Client: A tryptophan sits among leucines and lysines at this site on the Ada DNA repair metal-binding domain-containing protein from a Hyphomicrobiales bacterium.

The target sequence is: MQKETTIDENDPRWLSVLARENLGVPPFLYAVKTMGIYCLIGCSSRAPLLKNVEFFDLPEQAEQAGHRACKKCKPNQNWKSHTLKVLGLFK

The starting nanobody is: QVQLQESGGGLVQAGGSLRLSCAASGNISSIYIMGWYRQAPGKEREFVAAILSDGEAYYADSVKGRFTISRDNAKNTVYLQMNSLKPEDTAVYYCASKGGYYWGQGTQVTVSS

Predicted structure:
Amino acid sequence: MQKETTIDENDPRWLSVLARENLGVPPFLYAVKTMGIYCLIGCSSRAPLLKNVEFFDLPEQAEQAGHRACKKCKPNQNWKSHTLKVLGLFK
Amino acid sequence: QVQLQESGGGLVQAGGSLRLSCAASGNISSIYIMGWYRQAPGKEREFVAAILSDGEAYYADSVKGRFTISRDNAKNTVYLQMNSLKPEDTAVYYCASKGGYYWGQGTQVTVSS
Repeated sequence: MQKETTIDENDPRWLSVLARENLGVPPFLYAVKTMGIYCLIGCSSRAPLLKNVEFFDLPEQAEQAGHRACKKCKPNQNWKSHTLKVLGLFK
Repeated sequence: QVQLQESGGGLVQAGGSLRLSCAASGNISSIYIMGWYRQAPGKEREFVAAILSDGEAYYADSVKGRFTISRDNAKNTVYLQMNSLKPEDTAVYYCASKGGYYWGQGTQVTVSS
């Protein structure tokens, strides 16, 4: 059974995806369903369409949903450092 | 989504010790980072300590060497062991998840000289 997530254009996570910058929301990952990849905020990959985006709290959740780590931003390797930067906690 | 309940605060003499506890409930699969912040009267809330799900810990400079954060994954509980307490440590201590996006109600710690 497929879980449906309703995301509108005002969702701060979606706005962060468009801005390529975390806009003050808890750290998260986004997946591009049509590509089967998941990414960190700030990834240089082509911006997705809203209808194709799905959000996750942890890399393993995105992988359990069938997505693979983006080769540009490498979220499986960089999740920890990304989270610490978003929260203002280096290293 | 995540509910946090602090305990362990109180009145203690300078040089003494206290152990704070924070129990987390709700959707715990989203708990990657938990921690402690504090707020003294008339001051802004400040970071104290954080612990990641893998056990790595981070501390504010003002508490390094005196405070230890730890995590009991079986109990979904985070602890803050506070040793060598100083009057400057007097504050309301808040348990937080996701780096302060979710907060508990706070527990008062008062260190008398």

How do they meet?

Consultant: That tryptophan, target Trp79, lies against binder Tyr32 in CDR1. In CDR2, binder Asp54 and Glu56 pair with target Lys80, while CDR3 reaches target Pro26 and Asp57. Numbering runs sequentially along each chain, with no antibody scheme. All structures and binding effects here are computed and remain untested by experiment.

Client: Could S29I, K98N and Y101R together weaken the interaction?

Consultant: Unlikely; they are predicted to strengthen it, and are carried forward. The salt bridge to target Asp57 passes from binder Lys98 to Arg101, which still rests on target Pro26, though near the like charge of target Arg13. Binder Ile29 only grazes target Leu58, while binder Tyr58 gains target Leu89 and Phe90. No single mutation can take the credit.

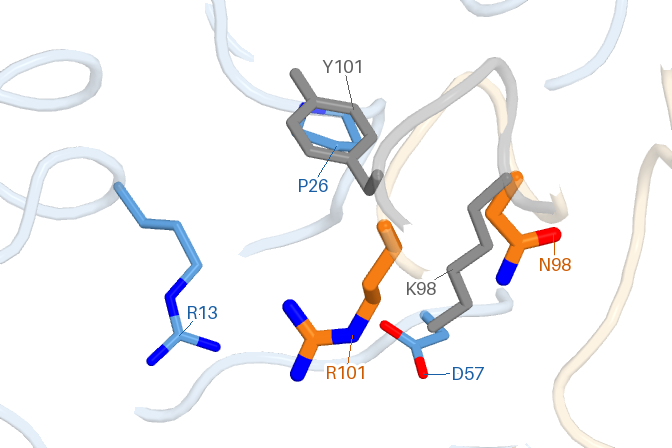
Y101R and K98N near target Arg13, Pro26 and Asp57, with the old binder overlaid on the new pose, old side chains gray, new ones orange and target residues blue. In every panel, a dashed line is a polar contact in that particular model; the text counts only contacts that most of the models share.

Client: Is the L52F, A57D variant worse at binding than the best design so far?

Consultant: No, it is predicted to be better, and both mutations stay. In CDR2, Phe52 keeps the leucine's contacts with target Lys80 and Leu84 and adds Thr83. Binder Asp57 retains a backbone hydrogen bond to target Lys91 and adds a salt bridge. Broader packing and matched charge may both help.

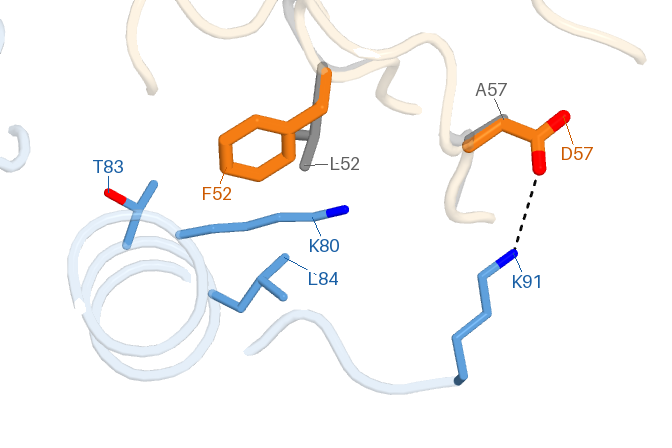
L52F and A57D with target Lys80, Thr83, Leu84 and Lys91.

Client: Suppose I say I31F with I33L would impair recognition. True?

Consultant: Not true; predicted recognition improves, making this the best design so far. The contacts don't explain why. In CDR1, neither residue at position 31 holds a lasting contact, and Leu33 merely brushes target Thr83 and Leu87, whereas isoleucine sat against Leu87. Binder Ile29 settles onto target Leu58, but other contacts disappear.

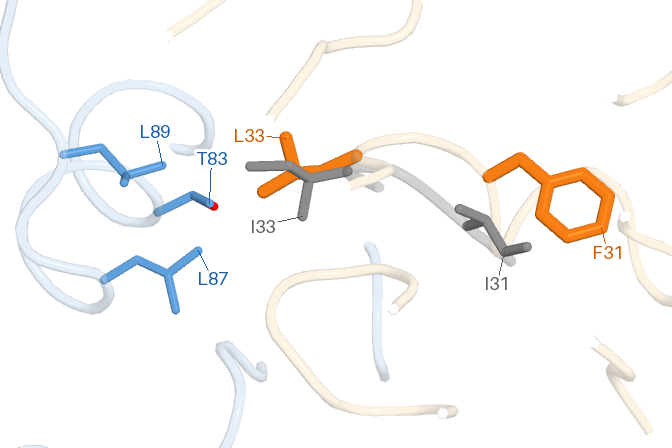
I33L and I31F with target Thr83, Leu87 and Leu89.

Client: Would S30T, E56R and G100K tighten or loosen the grip?

Consultant: Loosen it greatly, the predictions say, so they are dropped. No reliable binding arrangement emerges. Binder Ser30 and Gly100 only skim the target, but Glu56 pairs with target Lys80 and lies against Lys91. An arginine facing those lysines is plausibly repelled.

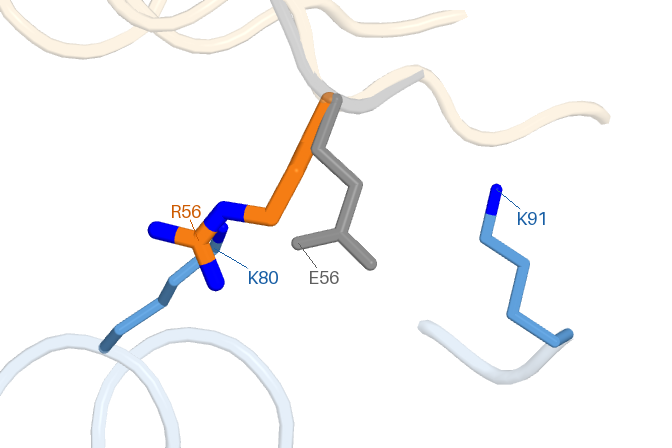
E56R overlaid on the earlier pose, beside target Lys80 and Lys91.

Client: Could N98Y with R101Y weaken the interaction?

Consultant: Yes, it is expected to weaken it sharply. This CDR3 variant cannot be placed with confidence. Tyrosine cannot replace binder Arg101's salt bridge to target Asp57, and a ring may fit poorly where binder Asn98 makes only light contact.

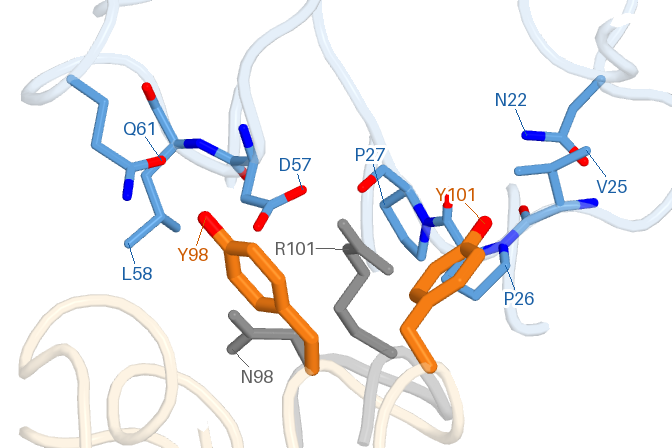
R101Y and N98Y overlaid on the earlier pose, near target Pro26, Pro27, Asp57 and Leu58.

Client: Is the E56Y, D57Y variant a worse binder than the best design so far?

Consultant: Yes, far worse in the predictions, with no dependable pose. The two binder acids form salt bridges with target Lys80 and Lys91, and neutral rings probably cannot make up for that attraction.

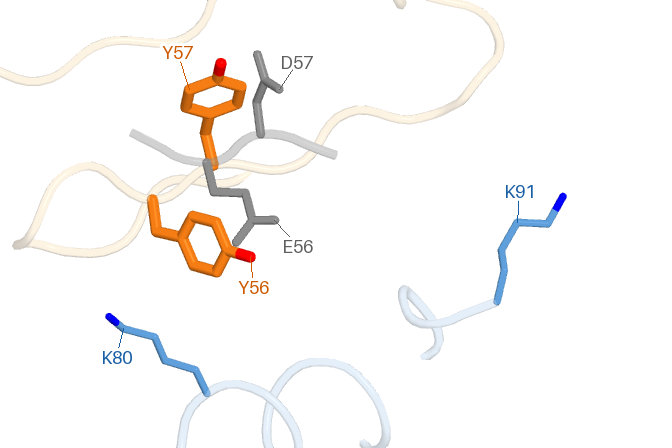
E56Y and D57Y with target Lys80 and Lys91.

Client: Y32R, L33F and D57W would impair recognition. True?

Consultant: True, modelled recognition suffers badly. Binder Arg32 trades target Trp79 for a salt bridge with Glu60, and binder Phe33 lies against target Thr83, Leu87 and Leu89. Binder Trp57 touches target Lys91 without the former salt bridge or hydrogen bond. The gains apparently fail to cover the losses.

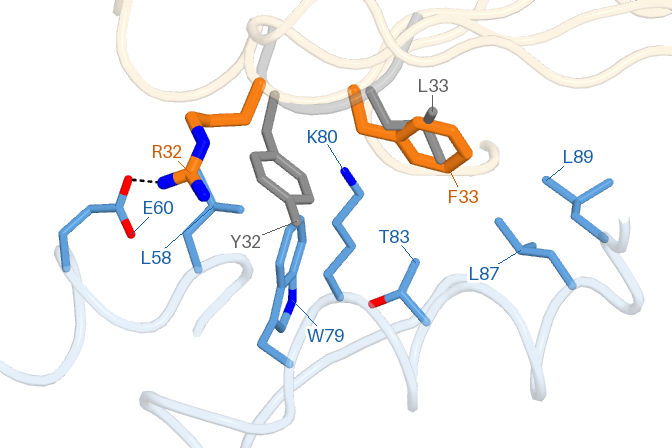
Y32R and L33F with target Leu58, Glu60, Trp79, Thr83, Leu87 and Leu89.

Client: Would I29S with Y32L tighten or loosen the grip?

Consultant: Loosen it considerably, by prediction. Binder Ile29 rests on target Leu58, Glu60 and Gln61, whereas serine just grazes Glu60. Binder Leu32 still meets target Leu58 and Trp79, though perhaps less snugly than a ring. A new hydrogen bond from binder Tyr102 to target Asp57 doesn't rescue it.

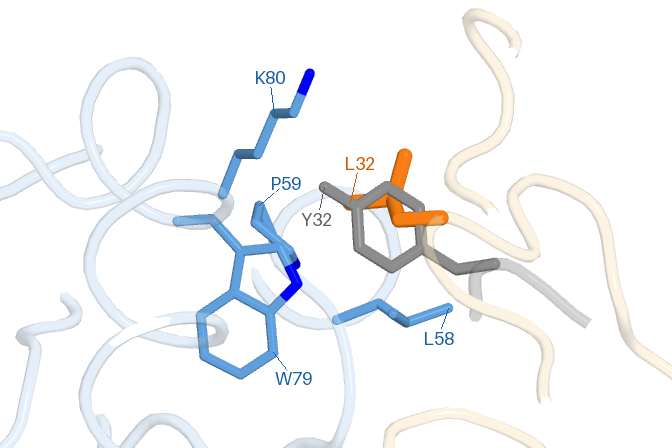
Y32L with target Leu58, Pro59, Trp79 and Lys80.

Client: Could Y58F with G100T weaken the interaction?

Consultant: Yes, it is predicted to weaken it, though the contacts give no clear reason. Binder Phe58 keeps the tyrosine's partners, target Leu84, Leu89, Phe90 and Lys91. Binder Thr100 skims target Pro26, as glycine does, and also Leu87. The lost hydroxyl or a less flexible CDR3 could be responsible.

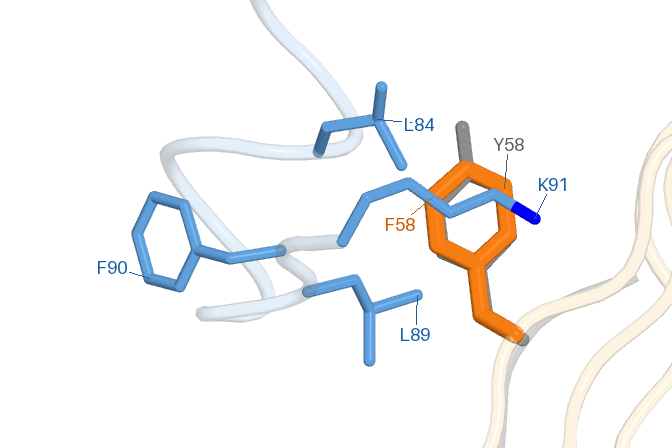
Y58F with target Leu84, Leu89, Phe90 and Lys91.

Client: Is the Y32R, Y58L variant worse at binding than the best design so far?

Consultant: Yes, it is computed to be much worse. Binder Arg32 keeps target Leu58 and Trp79 and pairs with Glu60, but the binder's new leucine reaches only target Leu84 and Leu87. The nanobody shifts and loses its backbone hydrogen bond to target Lys91, suggesting that the ring at binder position 58 helps seat CDR2.

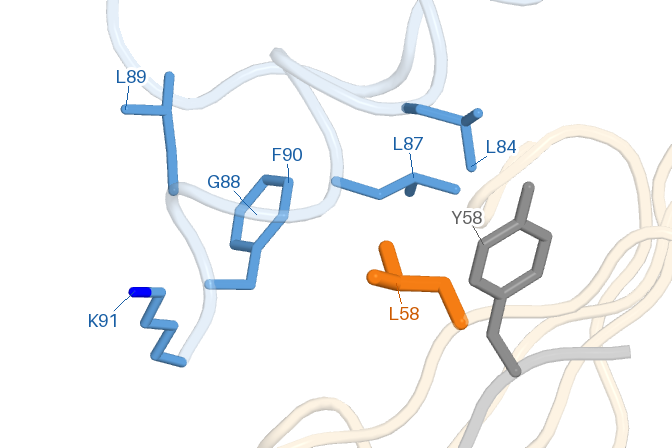
Y58L with target Leu84, Leu87, Leu89, Phe90 and Lys91.

Client: D57R with Y58E would impair recognition. True?

Consultant: True, predicted recognition is severely impaired, and the placement becomes uncertain. Arginine puts a positive charge where the binder's aspartate pairs with target Lys91, while glutamate offers a charge to the greasy patch that tyrosine covers. Either could be costly.

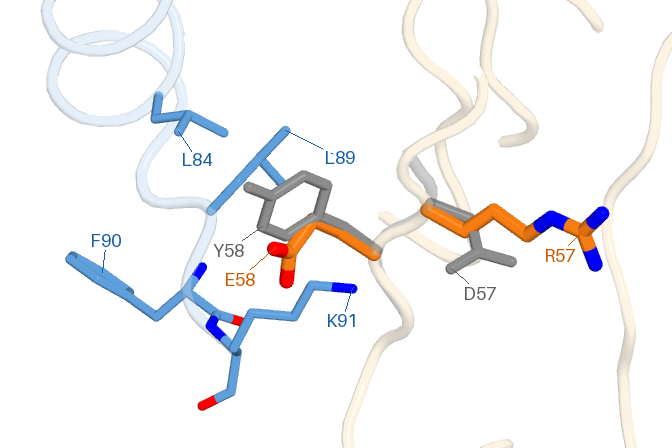
Y58E and D57R overlaid on the earlier pose, with target Leu84, Leu89, Phe90 and Lys91.

Client: Would Y32Q with G99N tighten or loosen the grip?

Consultant: Loosen it markedly, as modelled. Binder Gln32 hydrogen-bonds to target Glu60 but leaves Trp79, and binder Asn99, like the glycine, makes only glancing contacts. Binder Ile29 and Phe52 also lose some packing. The polar bond seems a poor trade.

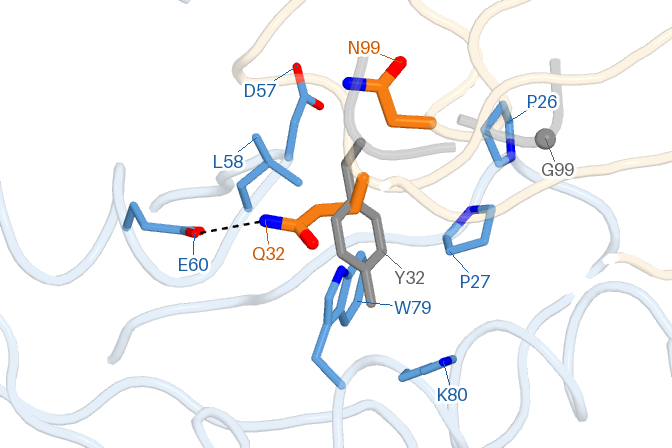
Y32Q and G99N with target Pro26, Pro27, Asp57, Leu58, Glu60 and Trp79.

Client: Could L33W with R101Q weaken the interaction?

Consultant: Yes, a large loss is predicted. Binder Trp33 presses on target Pro27, Thr83 and Leu87, engaging more than leucine does, but binder Gln101 lets go of target Asp57. The nanobody shifts, making new framework contacts. The added bulk, the missing salt bridge or both may displace it.

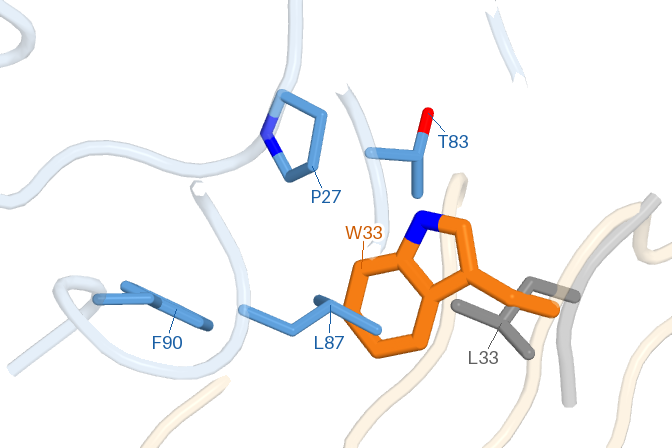
L33W with target Pro27, Thr83, Leu87 and Phe90.

Client: Is the N27Q, Y58F variant worse than the best design so far?

Consultant: Yes, its predicted binding is far worse. Binder Phe58 again keeps the tyrosine's contacts, while Gln27 loses a faint touch on target Gln61. Despite new hydrogen bonds elsewhere, binder Ile29 comes off target Leu58 and binder Tyr32 off target Trp79. Disturbed CDR1 packing may matter, but neither mutation is tested alone.

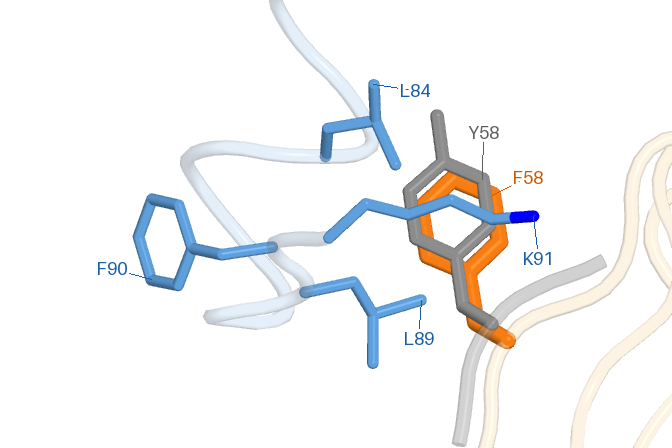
Y58F beside target Leu84, Leu89, Phe90 and Lys91.

Client: Y32E with Y58D would impair recognition. True?

Consultant: True, it is expected to be heavily impaired. Binder Glu32 still lies against target Leu58 and Trp79, but binder Asp58 retains only a trace of contact, with target Leu84. The pose moves and the backbone hydrogen bond to target Lys91 goes. A short acid probably suits that hydrophobic patch poorly.

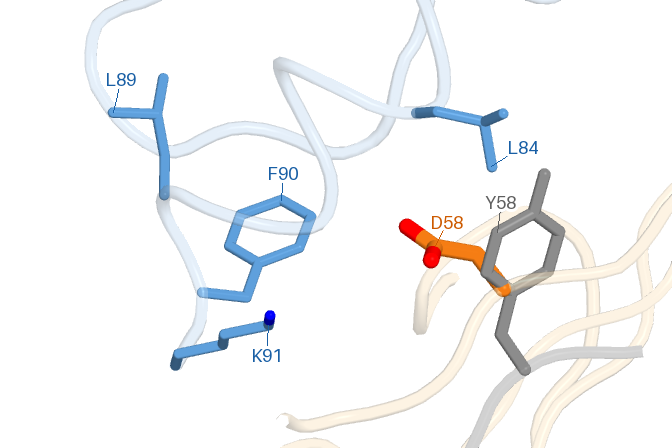
Y58D with target Leu84, Leu89, Phe90 and Lys91.

Client: Would D54N with G99I tighten or loosen the grip?

Consultant: Loosen it substantially, according to the predictions, which yield no trustworthy pose. Asparagine lacks the charge binder Asp54 offers target Lys80. Isoleucine may also crowd the spot where binder Gly99 brushes target Pro26 and Leu87.

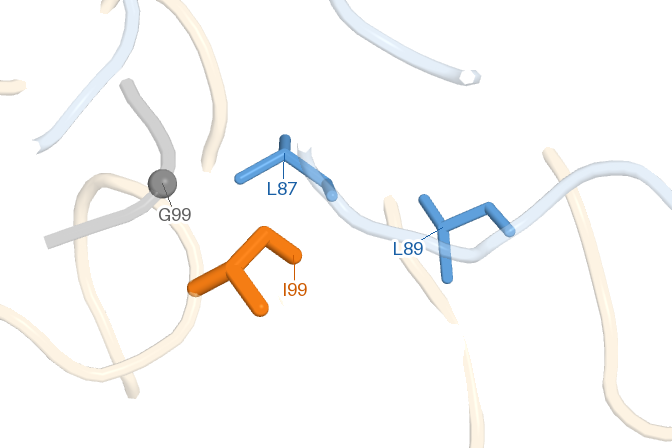
G99I with target Leu87 and Leu89.

Client: Could I29L, F52M and Y58R weaken the interaction?

Consultant: Yes, they are predicted to weaken it greatly, leaving no clear pose. The binder loses both rings that meet target Leu84, and its side chain facing target Leu58 changes shape. Binder Arg58 may also be repelled by target Lys91.

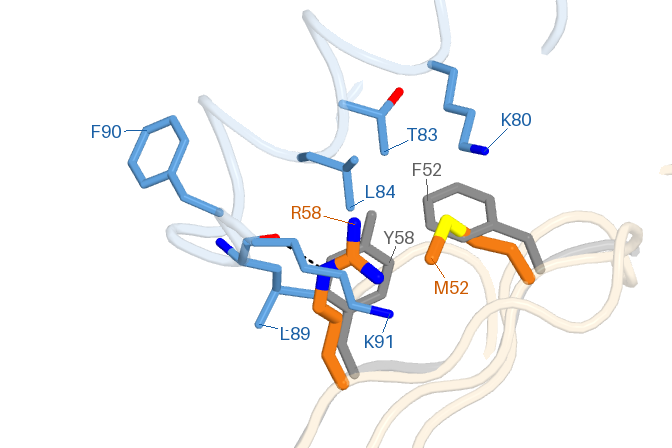
Y58R and F52M with target Lys80, Thr83, Leu84, Leu89, Phe90 and Lys91.

Client: Is the I29S, F52L variant worse at binding than the best design so far?

Consultant: Yes, far worse by prediction, and its position on the target is unresolved. Both mutations restore starting residues, probably thinning the packing on target Leu58, Glu60, Gln61 and Thr83. That suggests at least one of binder Ile29 and Phe52 matters.

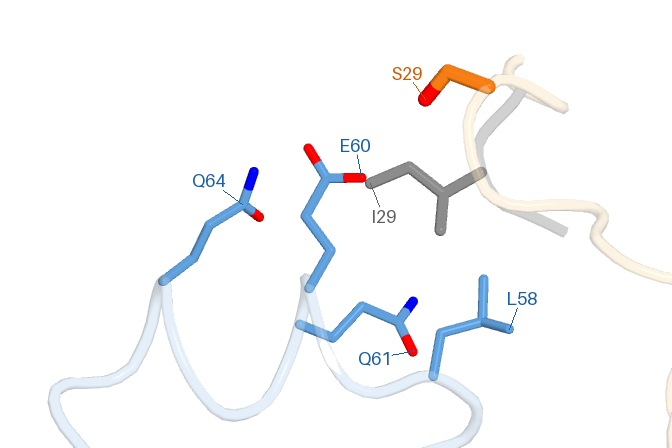
I29S overlaid on the earlier pose, with target Leu58, Glu60, Gln61 and Gln64.

Client: Which design comes out best overall?

Consultant: The one carrying S29I, I31F, I33L, L52F, A57D, K98N and Y101R. It is predicted to bind far better than the starting nanobody, with a confidently modelled interface.

Its sequence is: QVQLQESGGGLVQAGGSLRLSCAASGNIISFYLMGWYRQAPGKEREFVAAIFSDGEDYYADSVKGRFTISRDNAKNTVYLQMNSLKPEDTAVYYCASNGGRYWGQGTQVTVSS

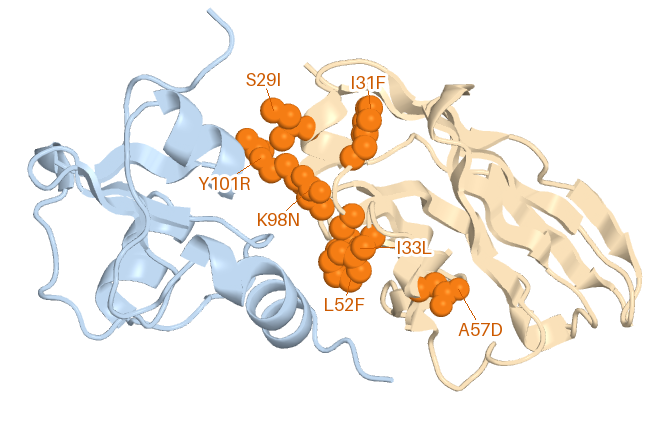
The whole final complex, with the target pale blue, the binder pale orange and side chains that differ from the start as orange spheres.

Client: So what does this target want from a binder?

Consultant: The predictions favor hydrophobic packing flanked by matched charges. On the binder, that means acids at 54, 56 and 57 facing target Lys80 and Lys91, and arginine at 101 facing target Asp57. They favor binder Phe52 against target Lys80, Thr83 and Leu84, and binder Tyr58 across target Leu84, Leu89, Phe90 and Lys91, with framework Phe47 also covering target Leu89. In CDR1, they favor Ile29 against target Leu58, Glu60 and Gln61, and binder Tyr32 against target Leu58 and Trp79.

They disfavor neutralizing or reversing those binder charges, replacing either tyrosine, even to gain a polar bond, and adding bulk at binder Leu33, Gly99 or Gly100. Since every variant combines mutations, each preference for a single position remains an inference.